Biochemist: The target is the carrier domain of the nonribosomal peptide synthetase aclP from Aspergillus oryzae.

Target sequence: SPMEKLVGDAFRDILQLGKDVALHTHSSFRELGGHSLLQLLLATRISQGVNRQVPLYVVAQHDRIDHLAAAIDSGL

Starting nanobody, numbered sequentially like the target: QVQLQESGGGLVQAGGSLRLSCAASAANFRLYIMGWYRQAPGKERAAAAAAENPDNAVAADSVKGRFTISRDNAKNTVYLQMNSLKPEDTAVYYCAAYRRSPTGIMYWGQGTQVTVSS

Folding the sequences together gives this model.
Amino acid sequence: SPMEKLVGDAFRDILQLGKDVALHTHSSFRELGGHSLLQLLLATRISQGVNRQVPLYVVAQHDRIDHLAAAIDSGL
Amino acid sequence: QVQLQESGGGLVQAGGSLRLSCAASAANFRLYIMGWYRQAPGKERAAAAAAENPDNAVAADSVKGRFTISRDNAKNTVYLQMNSLKPEDTAVYYCAAYRRSPTGIMYWGQGTQVTVSS
């Protein structure tokens, strides 16, 4: 989905993943090397992409691309 | 390897301000994401602020608008400006440094105590 692409691009940007690293809807931020410090940066990057504030707790509670994209789409 | 030394903690009354500093010994300091974590009594250590670079810095929801992280790459130093302090901000504050890599390691300072009295 468009939101999943936005979230995936944010994962790639924050984690500095090469374009050869495959991302899937079930890809996990923590399994890809994420942690709480990077989650702060991720929340900000996503907020910029959707042009609204996405709270840190939303990012922390929805670790997979698909779950986080759905949460953002639902207005969280 | 990275060594981090915090300073600027202390006792302050509610509503007051403090500025924490963290001096880093690191080659290529600019490549590190710098951050501040805090650990309140009986709680887990939690990220309070992060600065990827001087222009990309953010604070956690709980302190947004009151705390500001900044960094000076020329001085290998990161700061946490804490305004409008509340008793719930009482914690040990830790400086952290992280360089992205497949085997990335988080480096920690020893912490500095901040106590906010009512």

Structural biologist: The structures are computed, so every effect on binding is a prediction, not a measurement.

Biochemist: What happens in the first round, with Asn56Asp in the nanobody's CDR2 and Arg100Asn in CDR3?

Structural biologist: The pair is far inferior by the score, so the start remains the parent sequence. Arg100 originally lies against the target's Gln16 and hydrogen-bonds to its Ile14 backbone, while Asn56 only grazes its Leu41 and Thr44. The variant cannot be placed reliably. Losing arginine's reach or bringing a charge near leucine could be responsible.

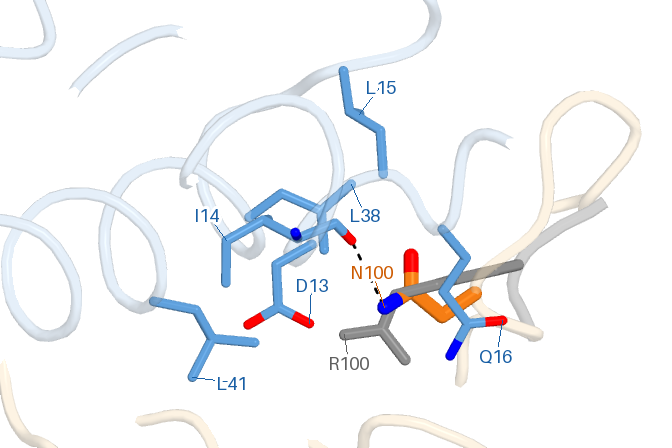
Arg100Asn near target Ile14, Leu15 and Gln16, with the old side chain gray, the new one orange and target residues blue. The close-ups each come from a single predicted structure, whose polar contacts are dashed; the text goes by what most predictions agree on, which may be fewer bonds.

Biochemist: What about Glu52Lys in CDR2?

Structural biologist: It is expected to enhance affinity and enters the parent sequence. Both side chains pack against the target's Leu41, but lysine adds a salt bridge to its Asp13, probably turning repulsion into attraction. The binder's Arg100 also trades its hydrogen bond to target Ile14 for one to Gln16, and now touches Leu17.

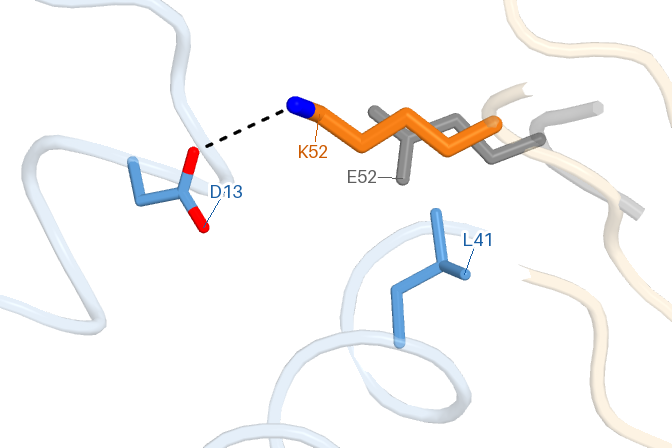
Glu52Lys with target Asp13 and Leu41.

Biochemist: And Lys52Ile together with Ala57Thr, both in CDR2?

Structural biologist: That combination is expected to reduce affinity sharply. Isoleucine still meets the target's Leu41 but cannot pair with its Asp13, and the binder's Arg100 loses contacts with target Gln16, Leu17 and Leu32. Neither residue at 57 makes a lasting contact, so I suspect the missing charge, though the mutations aren't separated.

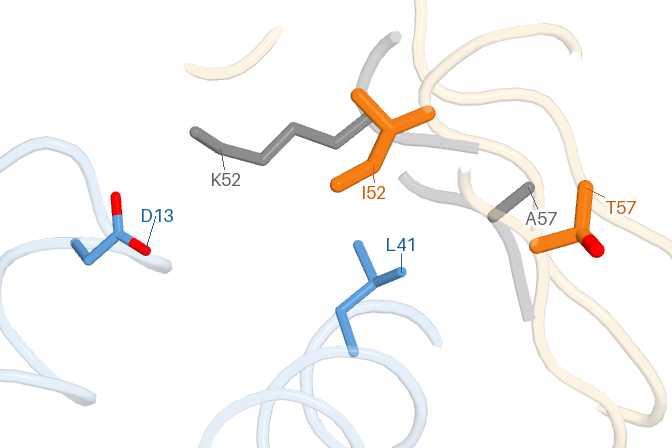
Lys52Ile and Ala57Thr, with target Asp13 and Leu41.

Biochemist: How do Asn56Phe in CDR2 and Thr103Asn in CDR3 fare?

Structural biologist: Together they are superior by the score, and both join the parent sequence. Asn56 only brushes the target's Leu41, whereas phenylalanine rests against its Ile14, Leu41, Thr44 and Arg45. Position 103 has no persistent contact either way. The ring covering greasy helical surface is the likelier cause, but this round alone can't assign credit.

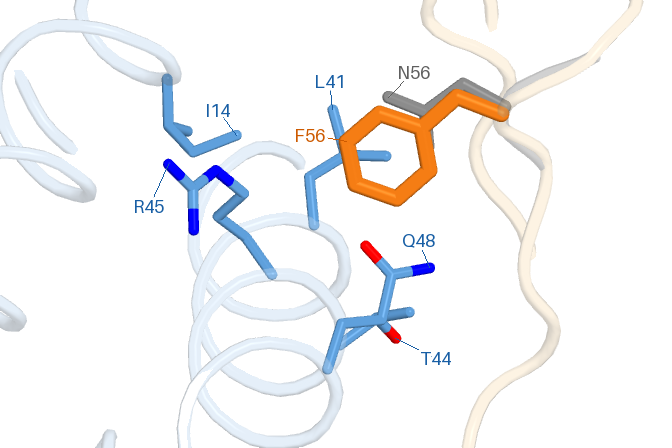
Asn56Phe with target Ile14, Leu41, Thr44 and Arg45.

Biochemist: What does Lys52Glu do in this background?

Structural biologist: By the score, it is inferior. The salt bridge and packing with the target's Asp13 disappear, and glutamate only skims its Gln16 and Leu41. The binder's Arg100 rearranges its hydrogen bonds, and its Tyr98 leaves target Leu38. This single mutation supports the idea that Asp13 favors a positive partner.

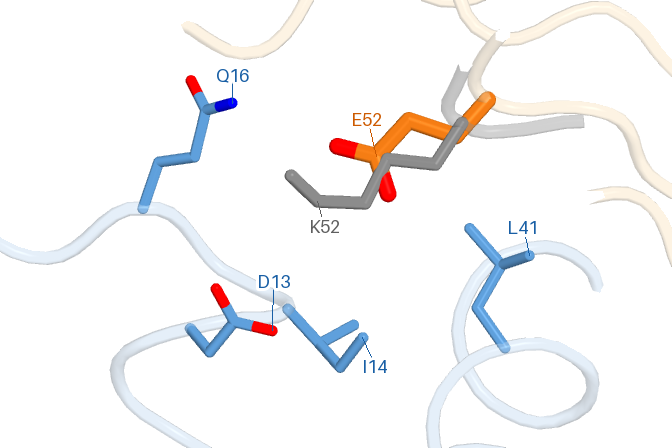
Lys52Glu with target Asp13, Gln16 and Leu41.

Biochemist: Next is Arg100His in CDR3.

Structural biologist: Histidine is expected to reduce affinity. It preserves the packing against the target's Gln16 and Leu17, and the main-chain hydrogen bond to Gln16. However, arginine's hydrogen bonds to the target backbone at Leu15 and Leu32 are gone, presumably because the shorter ring cannot reach those carbonyls.

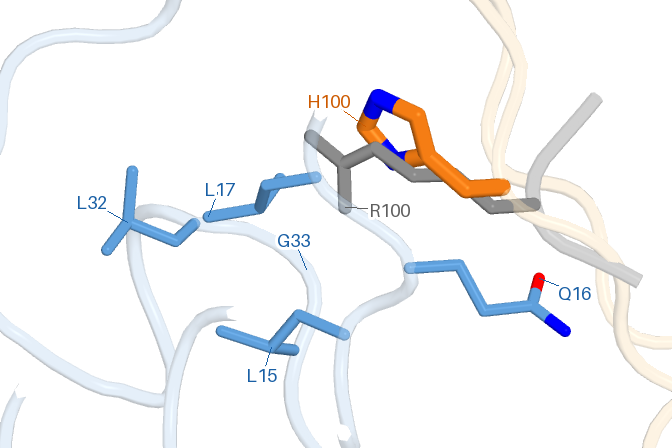
Arg100His with target Leu15, Gln16, Leu17 and Leu32.

Biochemist: What comes of Ile33Leu in CDR1 with Tyr98Lys in CDR3?

Structural biologist: A large reduction in affinity is expected. In the parent sequence, Ile33 contacts the target's Leu37, Leu38 and Leu41, and Tyr98 contacts its His35 and Leu38. The variant has no dependable binding pose. A charge might suit those leucines poorly, but altered branching at 33 could matter too.

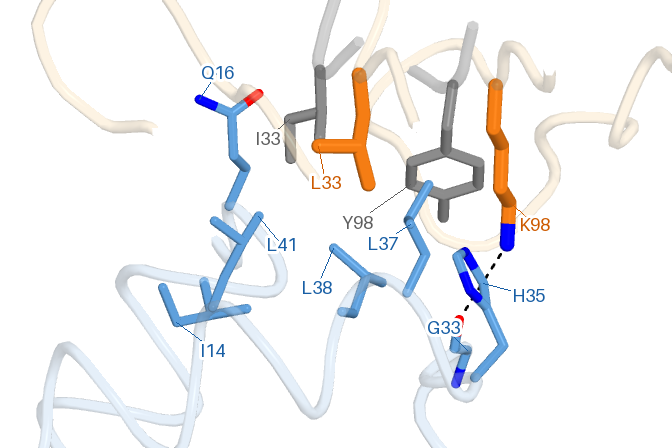
Ile33Leu and Tyr98Lys with target His35, Leu37, Leu38 and Leu41.

Biochemist: And Ile33Val alone?

Structural biologist: The score is about level, so Ile33 stays. Valine reaches the same three target leucines, although the binder's Arg100 loses its hydrogen bond to the target's Leu15 backbone. Both residues are hydrophobic and branch at the beta carbon, and isoleucine's extra carbon seems dispensable.

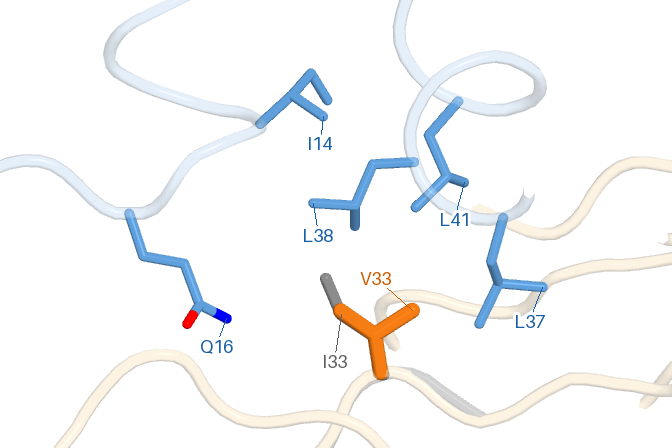
Ile33Val with target Leu37, Leu38 and Leu41.

Biochemist: What about Phe56Asn in CDR2 plus Met106Ser in CDR3?

Structural biologist: This variant is markedly inferior by the score. Asparagine gives up the ring's packing and scarcely meets the target's Leu41. Serine hydrogen-bonds to the target's His35, but loses methionine's packing against that residue and Leu37. New polar contacts apparently fail to replace the hydrophobic ones, though I can't divide the loss between the mutations.

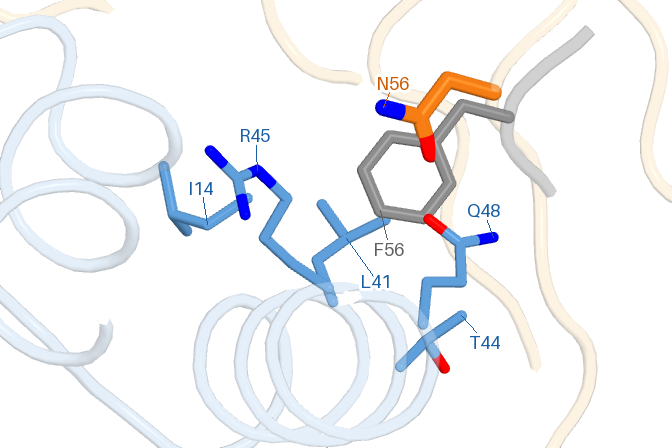
Phe56Asn with target Ile14, Leu41, Thr44 and Arg45.

Biochemist: How does Val58Ala in CDR2 compare?

Structural biologist: Alanine is expected to enhance affinity, and this becomes the parent sequence. Valine lies against the target's Leu40 and Thr44, and alanine against its Leu40 and Leu41. The binder's Ile33 loses touch with target Leu37, so the gain isn't obvious from contacts. Perhaps a smaller side chain lets the helix settle more comfortably.

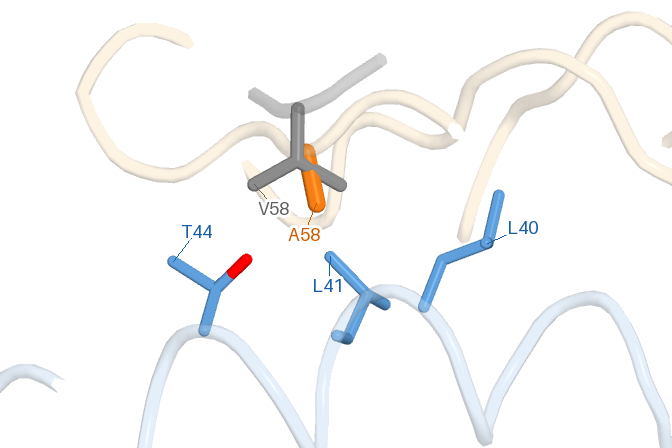
Val58Ala with target Leu40, Leu41 and Thr44.

Biochemist: Now Lys52Arg in CDR2 with Met106Ala in CDR3?

Structural biologist: The score rates them far inferior. Arginine keeps the salt bridge to the target's Asp13 and hydrogen-bonds to its backbone, but lacks lysine's packing against Asp13 and Leu41. Alanine loses methionine's hold on target His35 and Leu37, and the binder's Ala50 leaves target Leu40. Either mutation may contribute; keeping the charge doesn't rescue the pair.

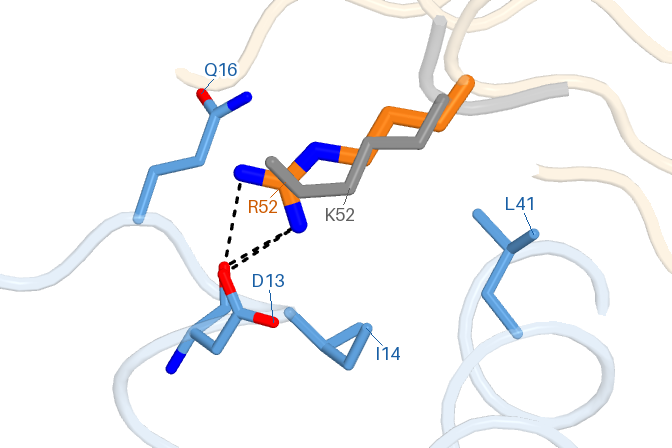
Lys52Arg with target Asp13 and Leu41.

Biochemist: What does Met106Thr do by itself?

Structural biologist: It is expected to reduce affinity. Threonine only grazes the target's His35 and misses its Leu37, and the binder's Ala50 again loses target Leu40. Methionine's long, flexible side chain probably fills a space that threonine, serine and alanine cannot span.

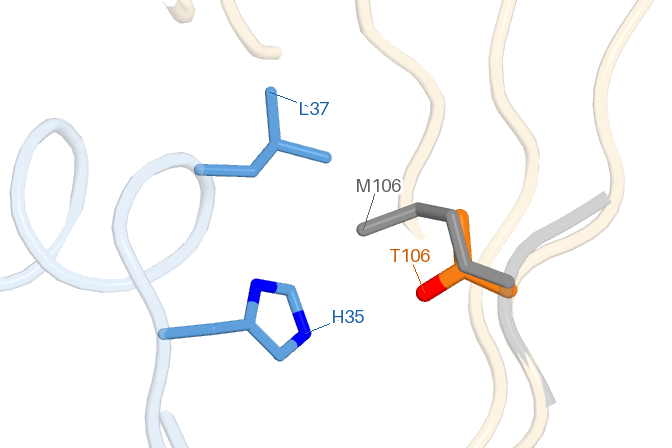
Met106Thr with target His35 and Leu37.

Biochemist: And Ala57Trp in CDR2?

Structural biologist: Expected affinity is essentially unchanged, and alanine is retained. Despite its bulk, tryptophan only brushes the target's Leu41 and Thr44, as alanine does. This side chain probably points away from the interface.

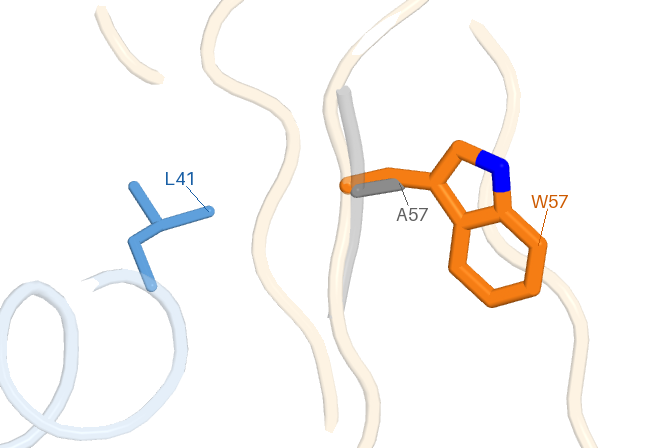
Ala57Trp with target Leu41.

Biochemist: What about Phe56Leu in CDR2?

Structural biologist: The two are comparable by the score, so Phe56 remains. Leucine keeps the packing against the target's Thr44 and Arg45 but not its Ile14 or Leu41, while the binder's Asp55 backbone gains a hydrogen bond to target Gln48. A sizeable hydrophobic group seems sufficient here, aromatic or not.

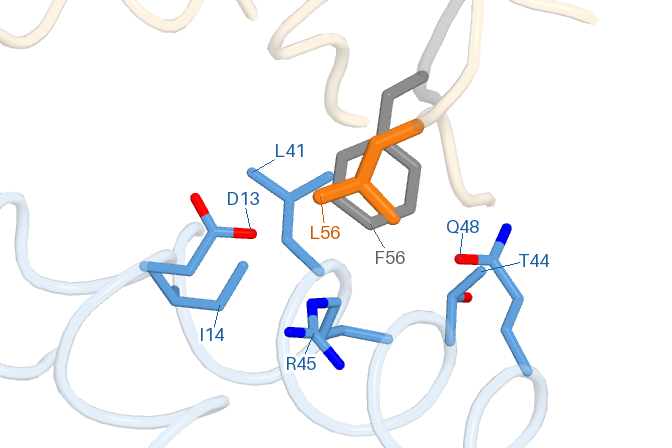
Phe56Leu with target Ile14, Leu41, Thr44, Arg45 and Gln48.

Biochemist: How about Leu31Ser in CDR1?

Structural biologist: No real change in affinity is expected, and leucine stays. Both residues make only glancing contact with the target's Gln16, which suggests their chemistry matters little at this edge.

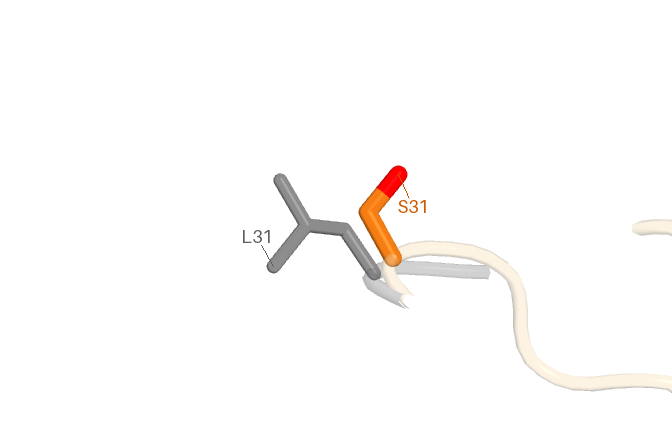
Leu31Ser, with no target residue near enough to be drawn.

Biochemist: And Ala58Leu in CDR2?

Structural biologist: Leucine is expected to reduce affinity greatly. It keeps alanine's contacts with the target's Leu40 and Leu41 and adds Thr44, but the binder's framework Asp61 loses its hydrogen bond to the target's Leu56 backbone. With alanine ahead of both valine and leucine, I infer a tight space where bulk disturbs the fit.

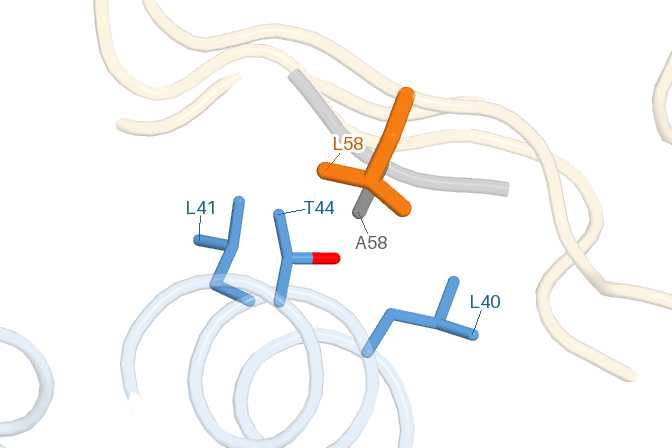
Ala58Leu with target Leu40, Leu41 and Thr44.

Biochemist: What is the outcome for Met34Arg in CDR1?

Structural biologist: It comes out inferior by the score. Methionine hardly touches the target's Leu37, and arginine has no consistent contact, so the interface explains little. This position usually faces a nanobody's core, where a charge could disturb the fold.

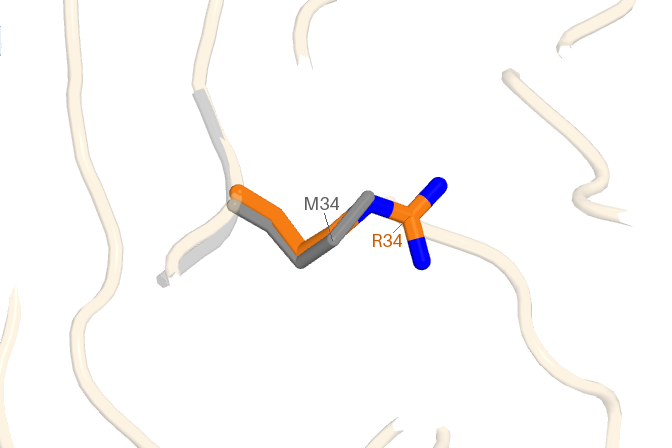
Met34Arg, with no target residue within drawing range.

Biochemist: What about Ala59Leu in CDR2?

Structural biologist: The score hardly moves, so Ala59 is kept. Either side chain just skims the target's Leu40. Unlike position 58, this one seems to have room for bulk but no use for it.

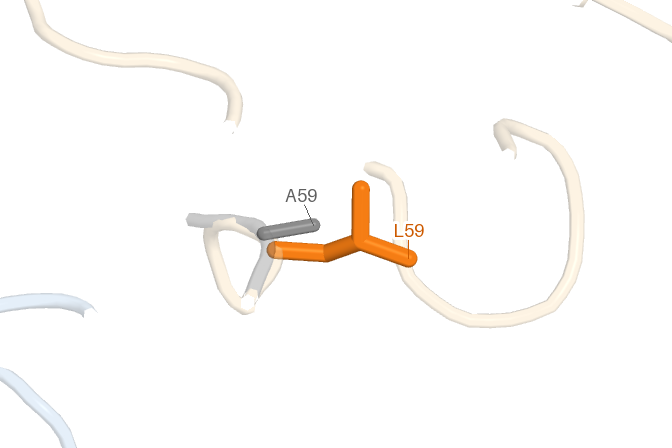
Ala59Leu, with no target residue close enough to appear.

Biochemist: And Ala50Pro in CDR2?

Structural biologist: Proline is far inferior by the score and is not kept. Ala50 nestles among the target's Leu37, Leu40 and Leu41, whereas the variant yields no trustworthy pose. Proline lacks a backbone amide hydrogen and restricts the chain, so it may distort the strand presenting this surface.

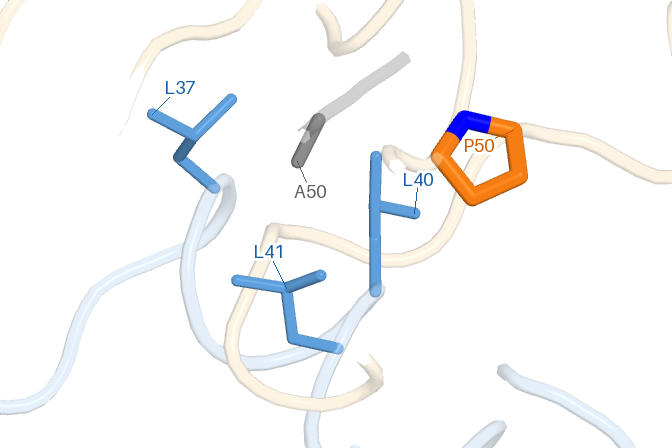
Ala50Pro, laid onto the earlier design's pose, with target Leu37, Leu40 and Leu41.

Biochemist: Which design is best overall?

Structural biologist: The one carrying Glu52Lys, Asn56Phe, Val58Ala and Thr103Asn. It is far superior to the start by the score, and its interface is predicted with confidence.

Final sequence: QVQLQESGGGLVQAGGSLRLSCAASAANFRLYIMGWYRQAPGKERAAAAAAKNPDFAAAADSVKGRFTISRDNAKNTVYLQMNSLKPEDTAVYYCAAYRRSPNGIMYWGQGTQVTVSS

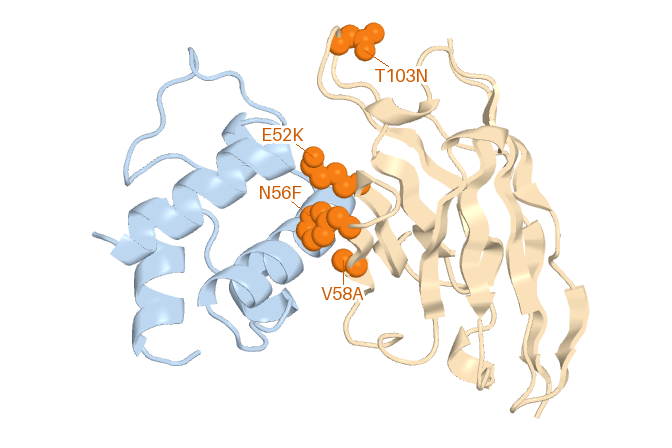
The whole final complex, with the target pale blue, the binder pale orange and side chains that differ from the start as orange spheres.

Biochemist: What does this target want from a binder?

Structural biologist: The predictions favor a close hydrophobic fit over the target's Leu37, Leu38, Leu40 and Leu41. On the binder, that means isoleucine or valine at 33, small alanines at 50 and 58, and phenylalanine or leucine at 56, reaching the target's Thr44 and Arg45. The binder's long Met106 and aromatic Tyr98 cover the side toward target His35, though Tyr98 is never changed alone.

Around that patch, they favor binder Lys52 opposite target Asp13, and binder Arg100 reaching the target backbone at Leu15 and Leu32. The framework contributes too, although it is not varied: Tyr37 and Ala47 meet the target's Ser36 and Leu37, and Asp61 hydrogen-bonds to its Leu56 backbone.

In the binder, the predictions argue against an acid at 52, bulk at 58, shorter side chains at 100 or 106, proline at 50 and arginine at 34. Positions 31, 57 and 59 appear tolerant, but offer no predicted gain from the substitutions tried.